Client: The target is a DUF3024 domain-containing protein from Betaproteobacteria.

Target sequence: MAVARLPSLLKPANPLVSERELTRRRIARALGERKRYRYVKPAVTTTEEGWLITSPCCSRNVDPDGGVIDIARLSRHEGEWSLLARDASRSGWLIHATATRLEALLKILCEDEERVFWP

Starting binder: NKLKELLKKLISALELYLAASKGEKKKYRKELKKIVKEMWKFYFESEGIPYTEDLVDDLVFDWFEEYIGDDGEDDSLTREYLKRVKKFYKEQ

In silico complex, binder last:
């Protein structure tokens, strides 16, 4: 009885936020907590195939009008997460890492030890 | 009992979070994350409901968005939530 009522205490008052929106919020929160690359102001958007992380481009060399660049994509297929990086030609996406838990990929993205994501 | 123990941990951690300076709230936020995650796992295991770590992470994140929000902005919702937790604890 008492344990069965625990969700009434732990669940939010508005339970109808979609799982895709919850994931978007998790990604955005993790990016906001990153210690590196703080000069970038990323945005996270939900797409048909997952989530897209973008940044306003501050360099006129990349976009003279200050456009938006792609940083990373996250997707989930059959219980596995994929973190995708932009290829060098910017023509497509390359799988950078996979994991069973999103948190592992968010750590990789935020730390970017290989310097493949952040401008 | 395990439920009462977890509720006492949650109450303590919420009180410390609310009393903490803005710069100190981050460490209590980590402690709250651990406790709420443990409470969800305890619920699922006690009820025989299978779960994944990602499900628990989603539920914990949603809890933070609803009841904690950003550190040091507005604690009023967190204080109201603490009252609910204390009431729930007394009823156990």
């Amino acid at each position: 009885m008492a344990v069965a009522r625990l969700p009434s205490l732990l669940k939010p008052a508005n339970p109808l936020v979609s799982e895709r929106e919850l994931t978007r919020r998790r990604i955005a929160r993790a990016l906001g907590e990153r210690k590196r690359y703080r000069y970038v102001k990323p945005a996270v958007t939900t797409t048909e195939e997952g989530w897209l992380i973008t940044s306003p481009c501050c360099s006129r060399n990349v976009d003279p009008d200050g456009g938006v660049i792609d940083i990373a994509r996250l997707s989930r297929h059959e219980g596995e997460w994929s973190l995708l990086a932009r290829d060098a030609s910017r023509s497509g996406w390359l799988i950078h890492a996979t994991a069973t838990r999103l948190e592992a990929l968010l750590k990789i993205l935020c730390e970017d030890e290989e310097r493949v994501f952040w401008p | 009992n395990k439920l009462k123990e977890l509720l006492k941990k949650l109450i303590s951690a919420l009180e410390l979070y609310l009393a903490a300076s803005k710069g100190e709230k981050k460490k209590y936020r980590k402690e709250l994350k651990k406790i709420v995650k443990e409470m969800w796992k305890f619920y699922f295991e006690s009820e025989g409901i299978p779960y994944t770590e990602d499900l628990v992470d989603d539920l914990v994140f949603d809890w933070f968005e609803e009841y904690i929000g950003d550190d040091g902005e507005d604690d009023s919702l967190t204080r109201e939530y603490l009252k609910r937790v204390k009431k729930f604890y007394k009823e156990q």

Consultant: All structures and outcomes here come from computational prediction, with nothing measured in the lab.

Client: What happens with M39→Q in the binder's second helix and F88→Q in its fourth?

Consultant: The pair is predicted to be damaging. Neither this design nor its parent sequence, the best so far, has a reliable placement on the target, so contacts cannot explain why. Both changes trade a hydrophobic side chain for a polar amide, which may cost useful packing.

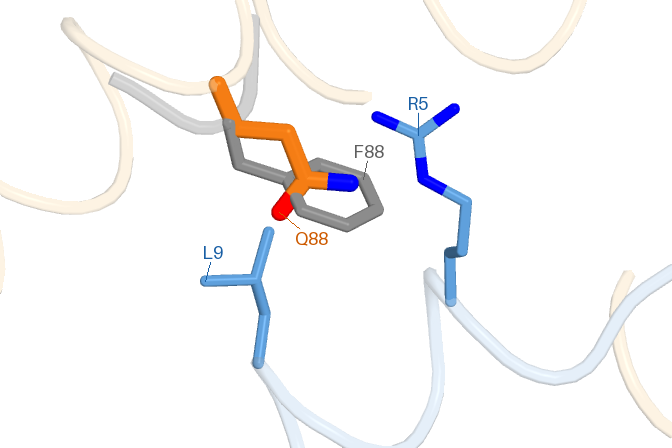
F88→Q near target R5 and L9, with the old binder laid onto the new pose, the old side chain gray, the new one orange and target residues blue. The close-ups each come from a single predicted structure, whose polar contacts are dashed; a bond that most other predictions lack is treated as absent in the text.

Client: What about R29→Q and E47→G, both in the binder's second helix?

Consultant: These are also predicted to be damaging, and the pose stays uncertain. Two charges disappear and glycine tends to loosen helices, but either explanation is conjecture.

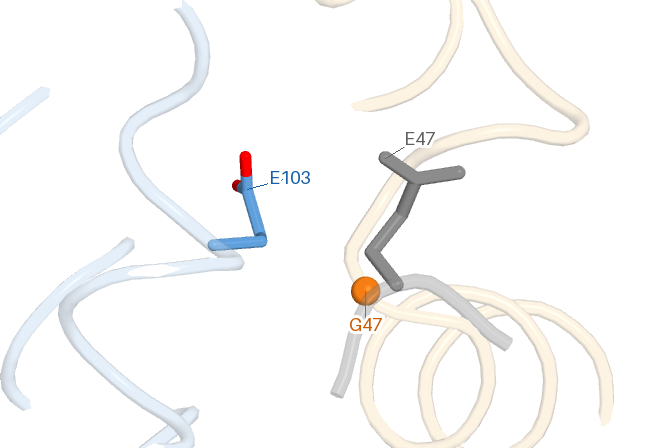
E47→G near target E103, with the old binder laid onto the new pose.

Client: And E66→Q in the third helix?

Consultant: It is predicted to be tolerated. Removing the charge while keeping the size leaves the binder without a dependable pose. Only improvements carry forward, so the parent sequence stays.

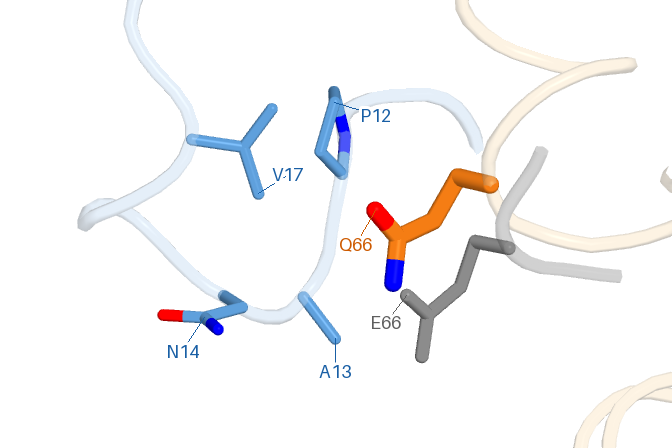
E66→Q with target P12, A13, N14 and V17.

Client: How does G69→P, in a loop, fare?

Consultant: Proline is predicted to be tolerated, with no gain. It restricts the backbone where glycine is flexible, but neither version settles convincingly on the target.

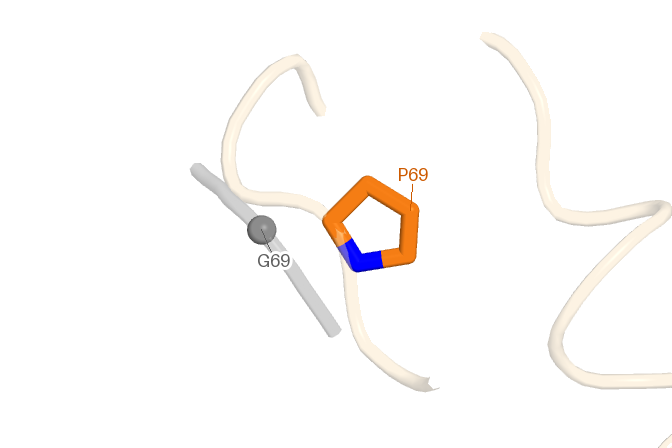
G69→P, with no target residue near enough to draw.

Client: Suppose L3→I in the first helix accompanies E65→M in the third?

Consultant: That combination is predicted to be tolerated. One change moves a hydrophobic branch and the other replaces an acid with a nonpolar chain, yet the placement remains unresolved.

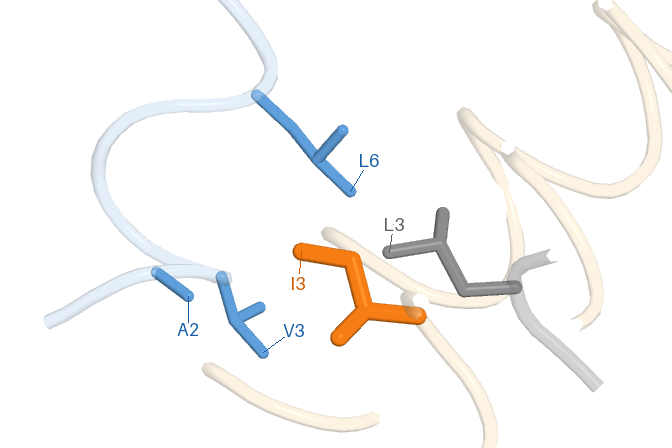
L3→I with target A2, V3 and L6.

Client: What does Y67→F do in the third helix?

Consultant: Losing the hydroxyl is predicted to be tolerated. Y67 has no trustworthy contacts in the parent sequence, whereas F67 rests against target K11. That contact brings no clear benefit, and the change is not kept.

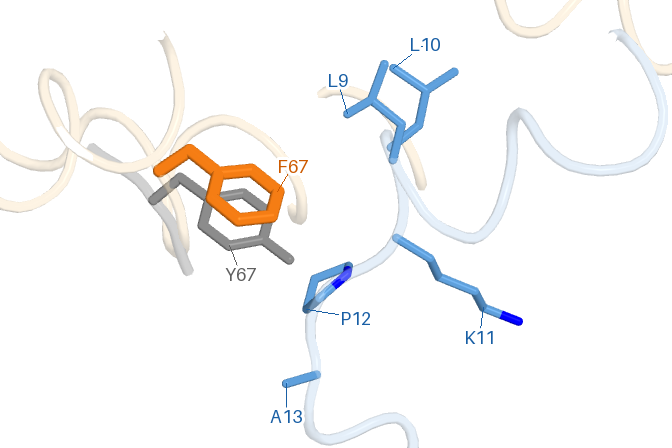
Y67→F with target L9, L10, K11, P12 and A13.

Client: And F42→Y with E47→F, in the second helix?

Consultant: Together they are predicted to be tolerated. An added hydroxyl and an extra aromatic ring leave the docking as uncertain as before.

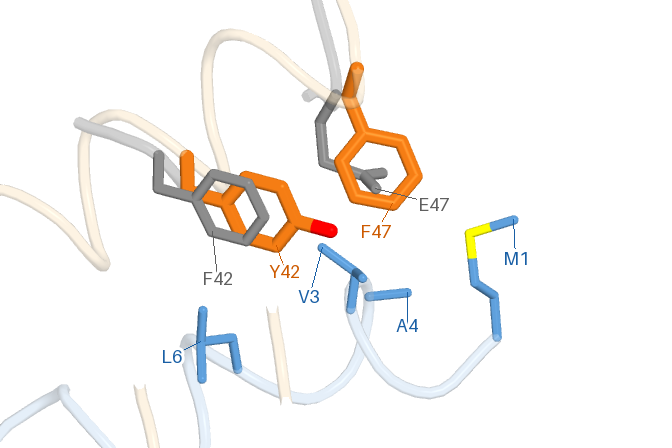
E47→F and F42→Y with target M1, V3, A4 and L6.

Client: What about E65→D in the third helix?

Consultant: The shorter acid is predicted to be tolerated. It keeps the charge with less reach, and neither version has a partner that can be assigned with confidence.

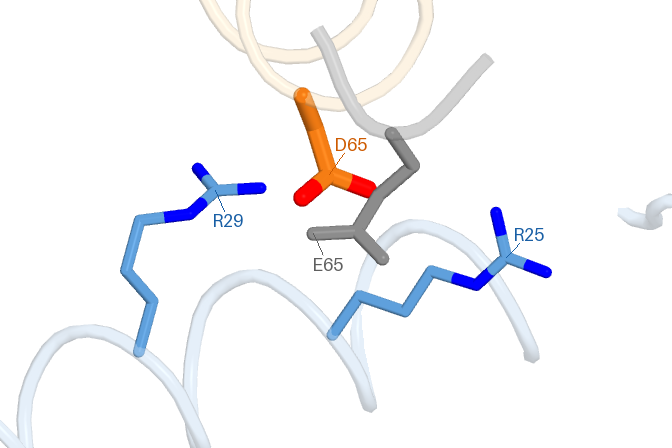
E65→D with target R25 and R29.

Client: How about L7→K in the first helix and E47→K in the second?

Consultant: This design is predicted to be damaging. There is no reliable pose to interpret. Added positive charge may suit this arginine-rich target poorly, or losing leucine may disturb the binder's fold.

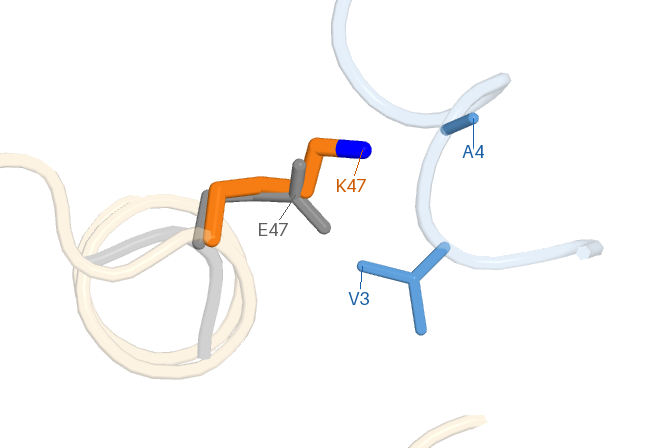
E47→K with target V3 and A4.

Client: What comes of D54→E in the third helix and Y81→F in the fourth?

Consultant: They are predicted to be tolerated, and are not adopted here. Lengthening the acid and removing the hydroxyl yield no well-defined interface.

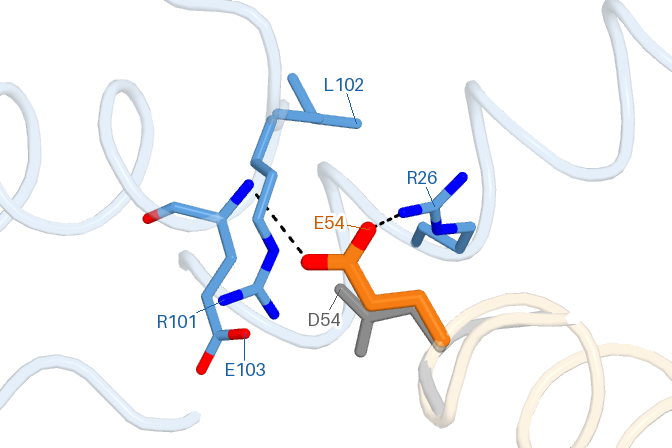
D54→E with target R26, R101, L102 and E103, the old binder laid onto the new pose.

Client: And G69→W in the loop, with Q92→W at the binder's end?

Consultant: Both tryptophans together are predicted to be tolerated. They offer a lot of surface for packing, but no credible pose emerges.

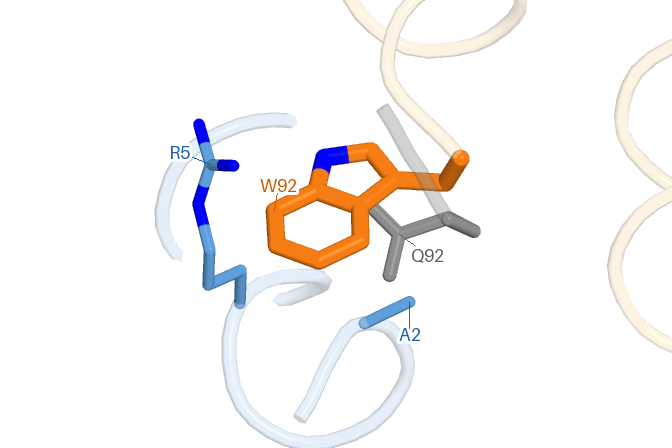
Q92→W with target A2 and R5.

Client: What about F61→K in the third helix and V85→T in the fourth?

Consultant: These more polar residues are predicted to be tolerated, and the starting binder remains the parent sequence. Since neither design docks reliably, this says little about what the positions need in a formed interface.

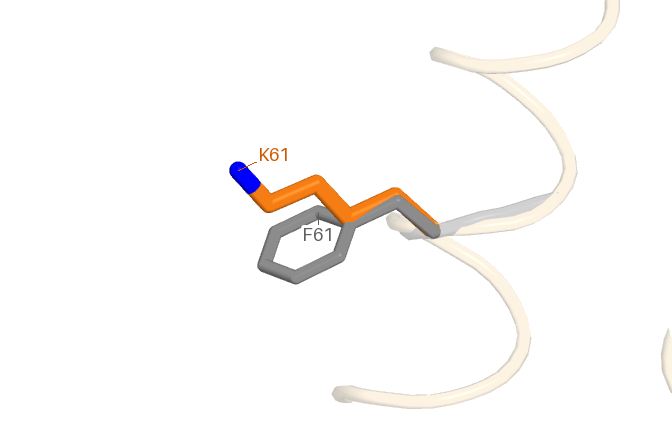
F61→K, with the old binder laid onto the new pose and no target residue near enough to draw.

Client: What does D62→L do in the third helix?

Consultant: It is predicted to be strongly advantageous, and this design becomes the parent sequence. With aspartate the binder has no settled placement, while L62 lies against target P12 and L22. Burying a charge beside those nonpolar residues would be costly, so leucine plausibly removes that penalty and adds hydrophobic packing. As the only change, it earns the credit.

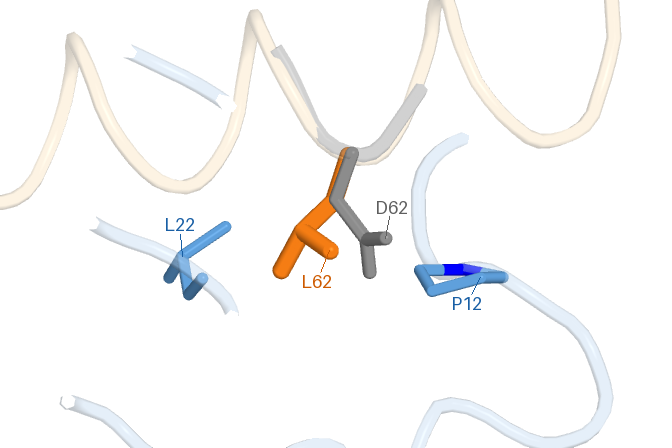
D62→L with target P12 and L22.

Client: On that background, what about D58→T in the third helix and Y81→F in the fourth?

Consultant: The pair is predicted to be advantageous, and both carry forward. T58 keeps the contact that D58 makes with target L22, but replaces its salt bridge to target R26 with a hydrogen bond. F81 still leans on target L9, without tyrosine's hydrogen bond to that residue's backbone.

Elsewhere, binder R29 gains a salt bridge to target E33, binder D54 meets target R101, and binder Y67 meets target P12. Salt bridges from binder K33 to target E103 and binder D57 to target R26 disappear. Less polar side chains may suit the two target leucines, though neither change can be credited alone.

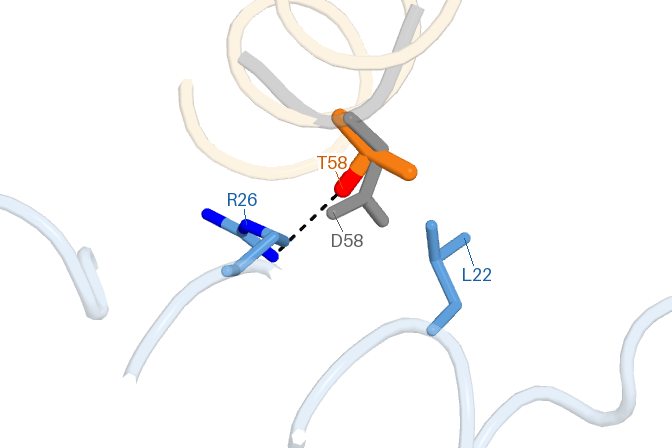
D58→T with target L22 and R26.

Client: How do K37→R in the second helix and D54→E in the third fare?

Consultant: They are predicted to be advantageous and join the parent sequence. R37, like the lysine, sits near the similarly charged target R101, which explains no gain. E54 retains the aspartate's salt bridge to target R26 and its hydrogen bonds to target W81 and the L102 backbone. It gives up a salt bridge to target R76 and contact with R101, but now packs against W81. The longer acid may fit this site better, although its effect cannot be separated from that of K37→R.

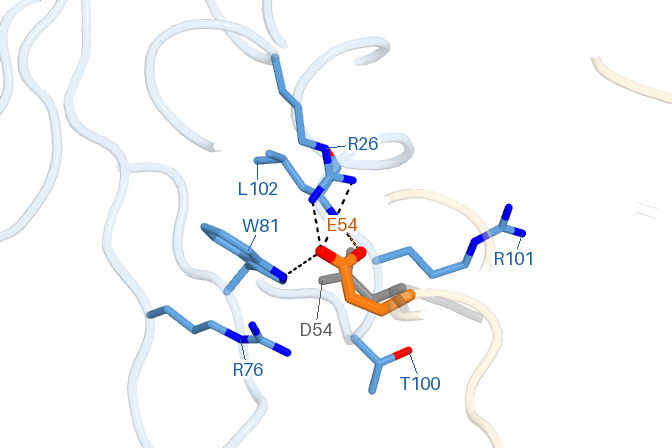
D54→E with target R26, R76, W81, R101 and L102.

Client: And F61→V with E65→W, both in the third helix?

Consultant: That design is predicted to be severely damaging and is dropped. In the parent sequence, F61 spans target L22, R25, R26 and R29, while E65 forms a salt bridge with target R29. After the changes, the binder loses its dependable pose. Valine may be too small to cover the leucine and the arginines' long side chains, and tryptophan cannot supply the salt bridge, so either could contribute.

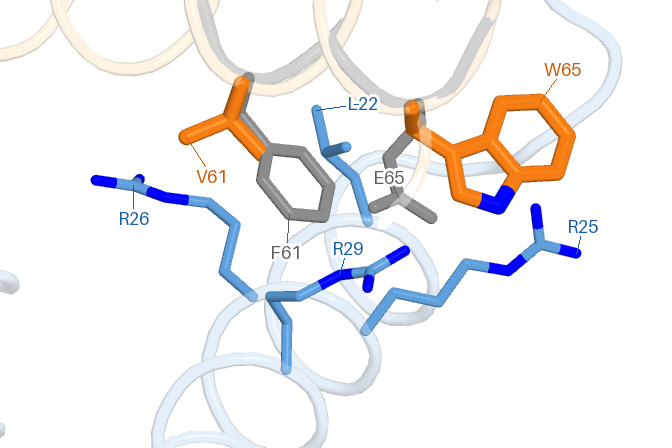
F61→V and E65→W with target L22, R25, R26 and R29, the variant laid onto the earlier design's pose.

Client: What about E47→R in the second helix and E65→T in the third?

Consultant: These changes are predicted to be damaging, so neither stays. R47 keeps the contact with target A4 and adds V3, but T65 only grazes target R29, where E65 makes a salt bridge. Binder F64 now touches that arginine, and binder K33 brings a like charge close to it. Binder R29 is no longer near it, and also loses its salt bridge to target E33. Poorer charge pairing is a plausible cause.

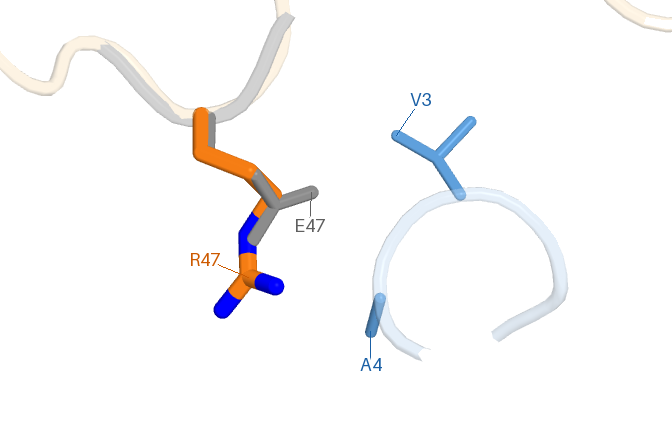
E47→R with target V3 and A4.

Client: What happens with K26→W and Y43→L in the second helix?

Consultant: The result is predicted to be damaging, and the parent sequence holds. Binder position 26 makes no lasting target contact with either side chain. Y43 covers target V3, A4, L6 and P7, while leucine misses A4. Binder L3, W40 and E47 also lose their contacts with target V3, P7 and A4, respectively. This suggests that the large ring helps seat the target's N-terminal helix, although an indirect effect of W26 remains possible.

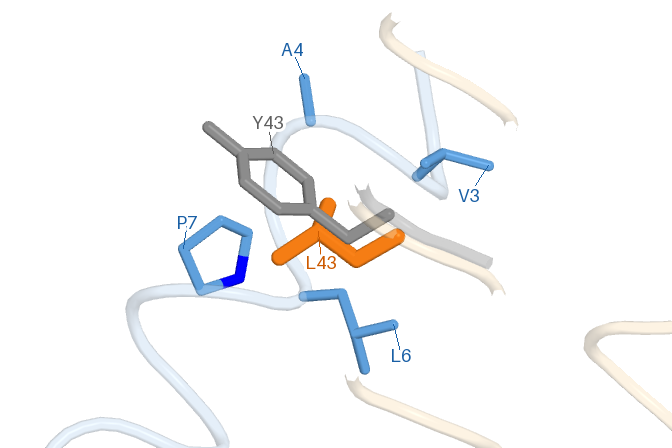
Y43→L with target V3, A4, L6 and P7.

Client: And E54→D with F61→Y, in the third helix?

Consultant: This pair is predicted to be severely damaging and is not kept. D54 retains the hydrogen bond to target W81 and pairs with R76, but loses the R26 salt bridge, the W81 packing and the bond to the L102 backbone. Y61 keeps phenylalanine's packing partners and adds hydrogen bonds to target R29 and the R25 backbone.

Binder F64 gains contact with target R29, and binder D57 is no longer near the like charge of target E103. However, the links from binder T58 to target R26 and binder R29 to target E33 vanish. A weaker hold on R26 may outweigh the new bonds. Since earlier parent sequences reach R26 with D54, shortening the acid is an incomplete explanation.

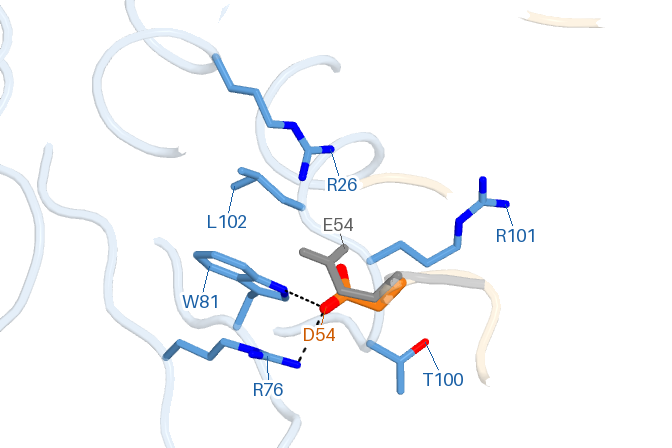
E54→D with target R26, R76, W81, R101 and L102.

Client: Which design is best overall?

Consultant: The one combining K37→R, D54→E, D58→T, D62→L and Y81→F. It is predicted to be strongly advantageous over the start, with a confidently modelled interface.

Its sequence is: NKLKELLKKLISALELYLAASKGEKKKYRKELKKIVREMWKFYFESEGIPYTEELVDTLVFLWFEEYIGDDGEDDSLTREFLKRVKKFYKEQ

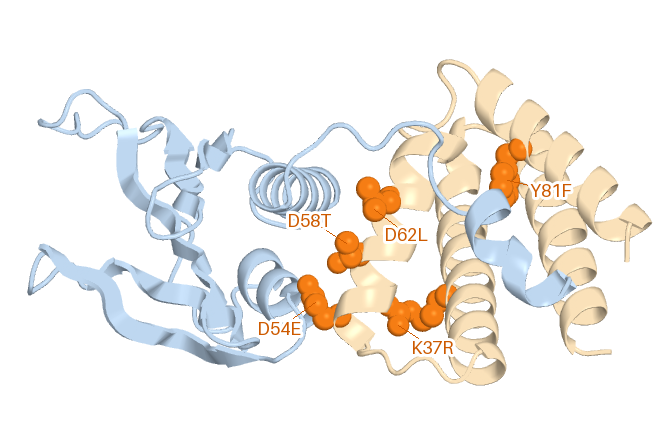
The final complex, with the target pale blue, the binder pale orange and side chains that differ from the start as orange spheres.

Client: What does this target want from a binder?

Consultant: The predictions favor hydrophobic packing bordered by acidic residues. The clearest evidence is for leucine at binder position 62, against target P12 and L22. Nearby, they favor F61 across target L22 and its neighboring arginines, T58 hydrogen bonding to target R26, E54 reaching target R26, W81 and L102, and E65 pairing with target R29. Those preferences rest on paired changes, so they are less certain.

Along the target's N-terminal stretch, the modelled interface uses large nonpolar and aromatic side chains. Binder Y43 covers target V3, A4, L6 and P7, binder M39, W40 and W63 meet target L10, and binder F81, V85 and F88 surround target L9. Binder D57, D70 and E91 add salt bridges to target R101, R29 and R5, respectively.

The predictions argue against aspartate at 62 and, more tentatively, against shrinking the rings at 43 and 61 or removing the acid at 65 once the interface has formed. They also disfavor combining D54 with Y61, however conservative those changes look.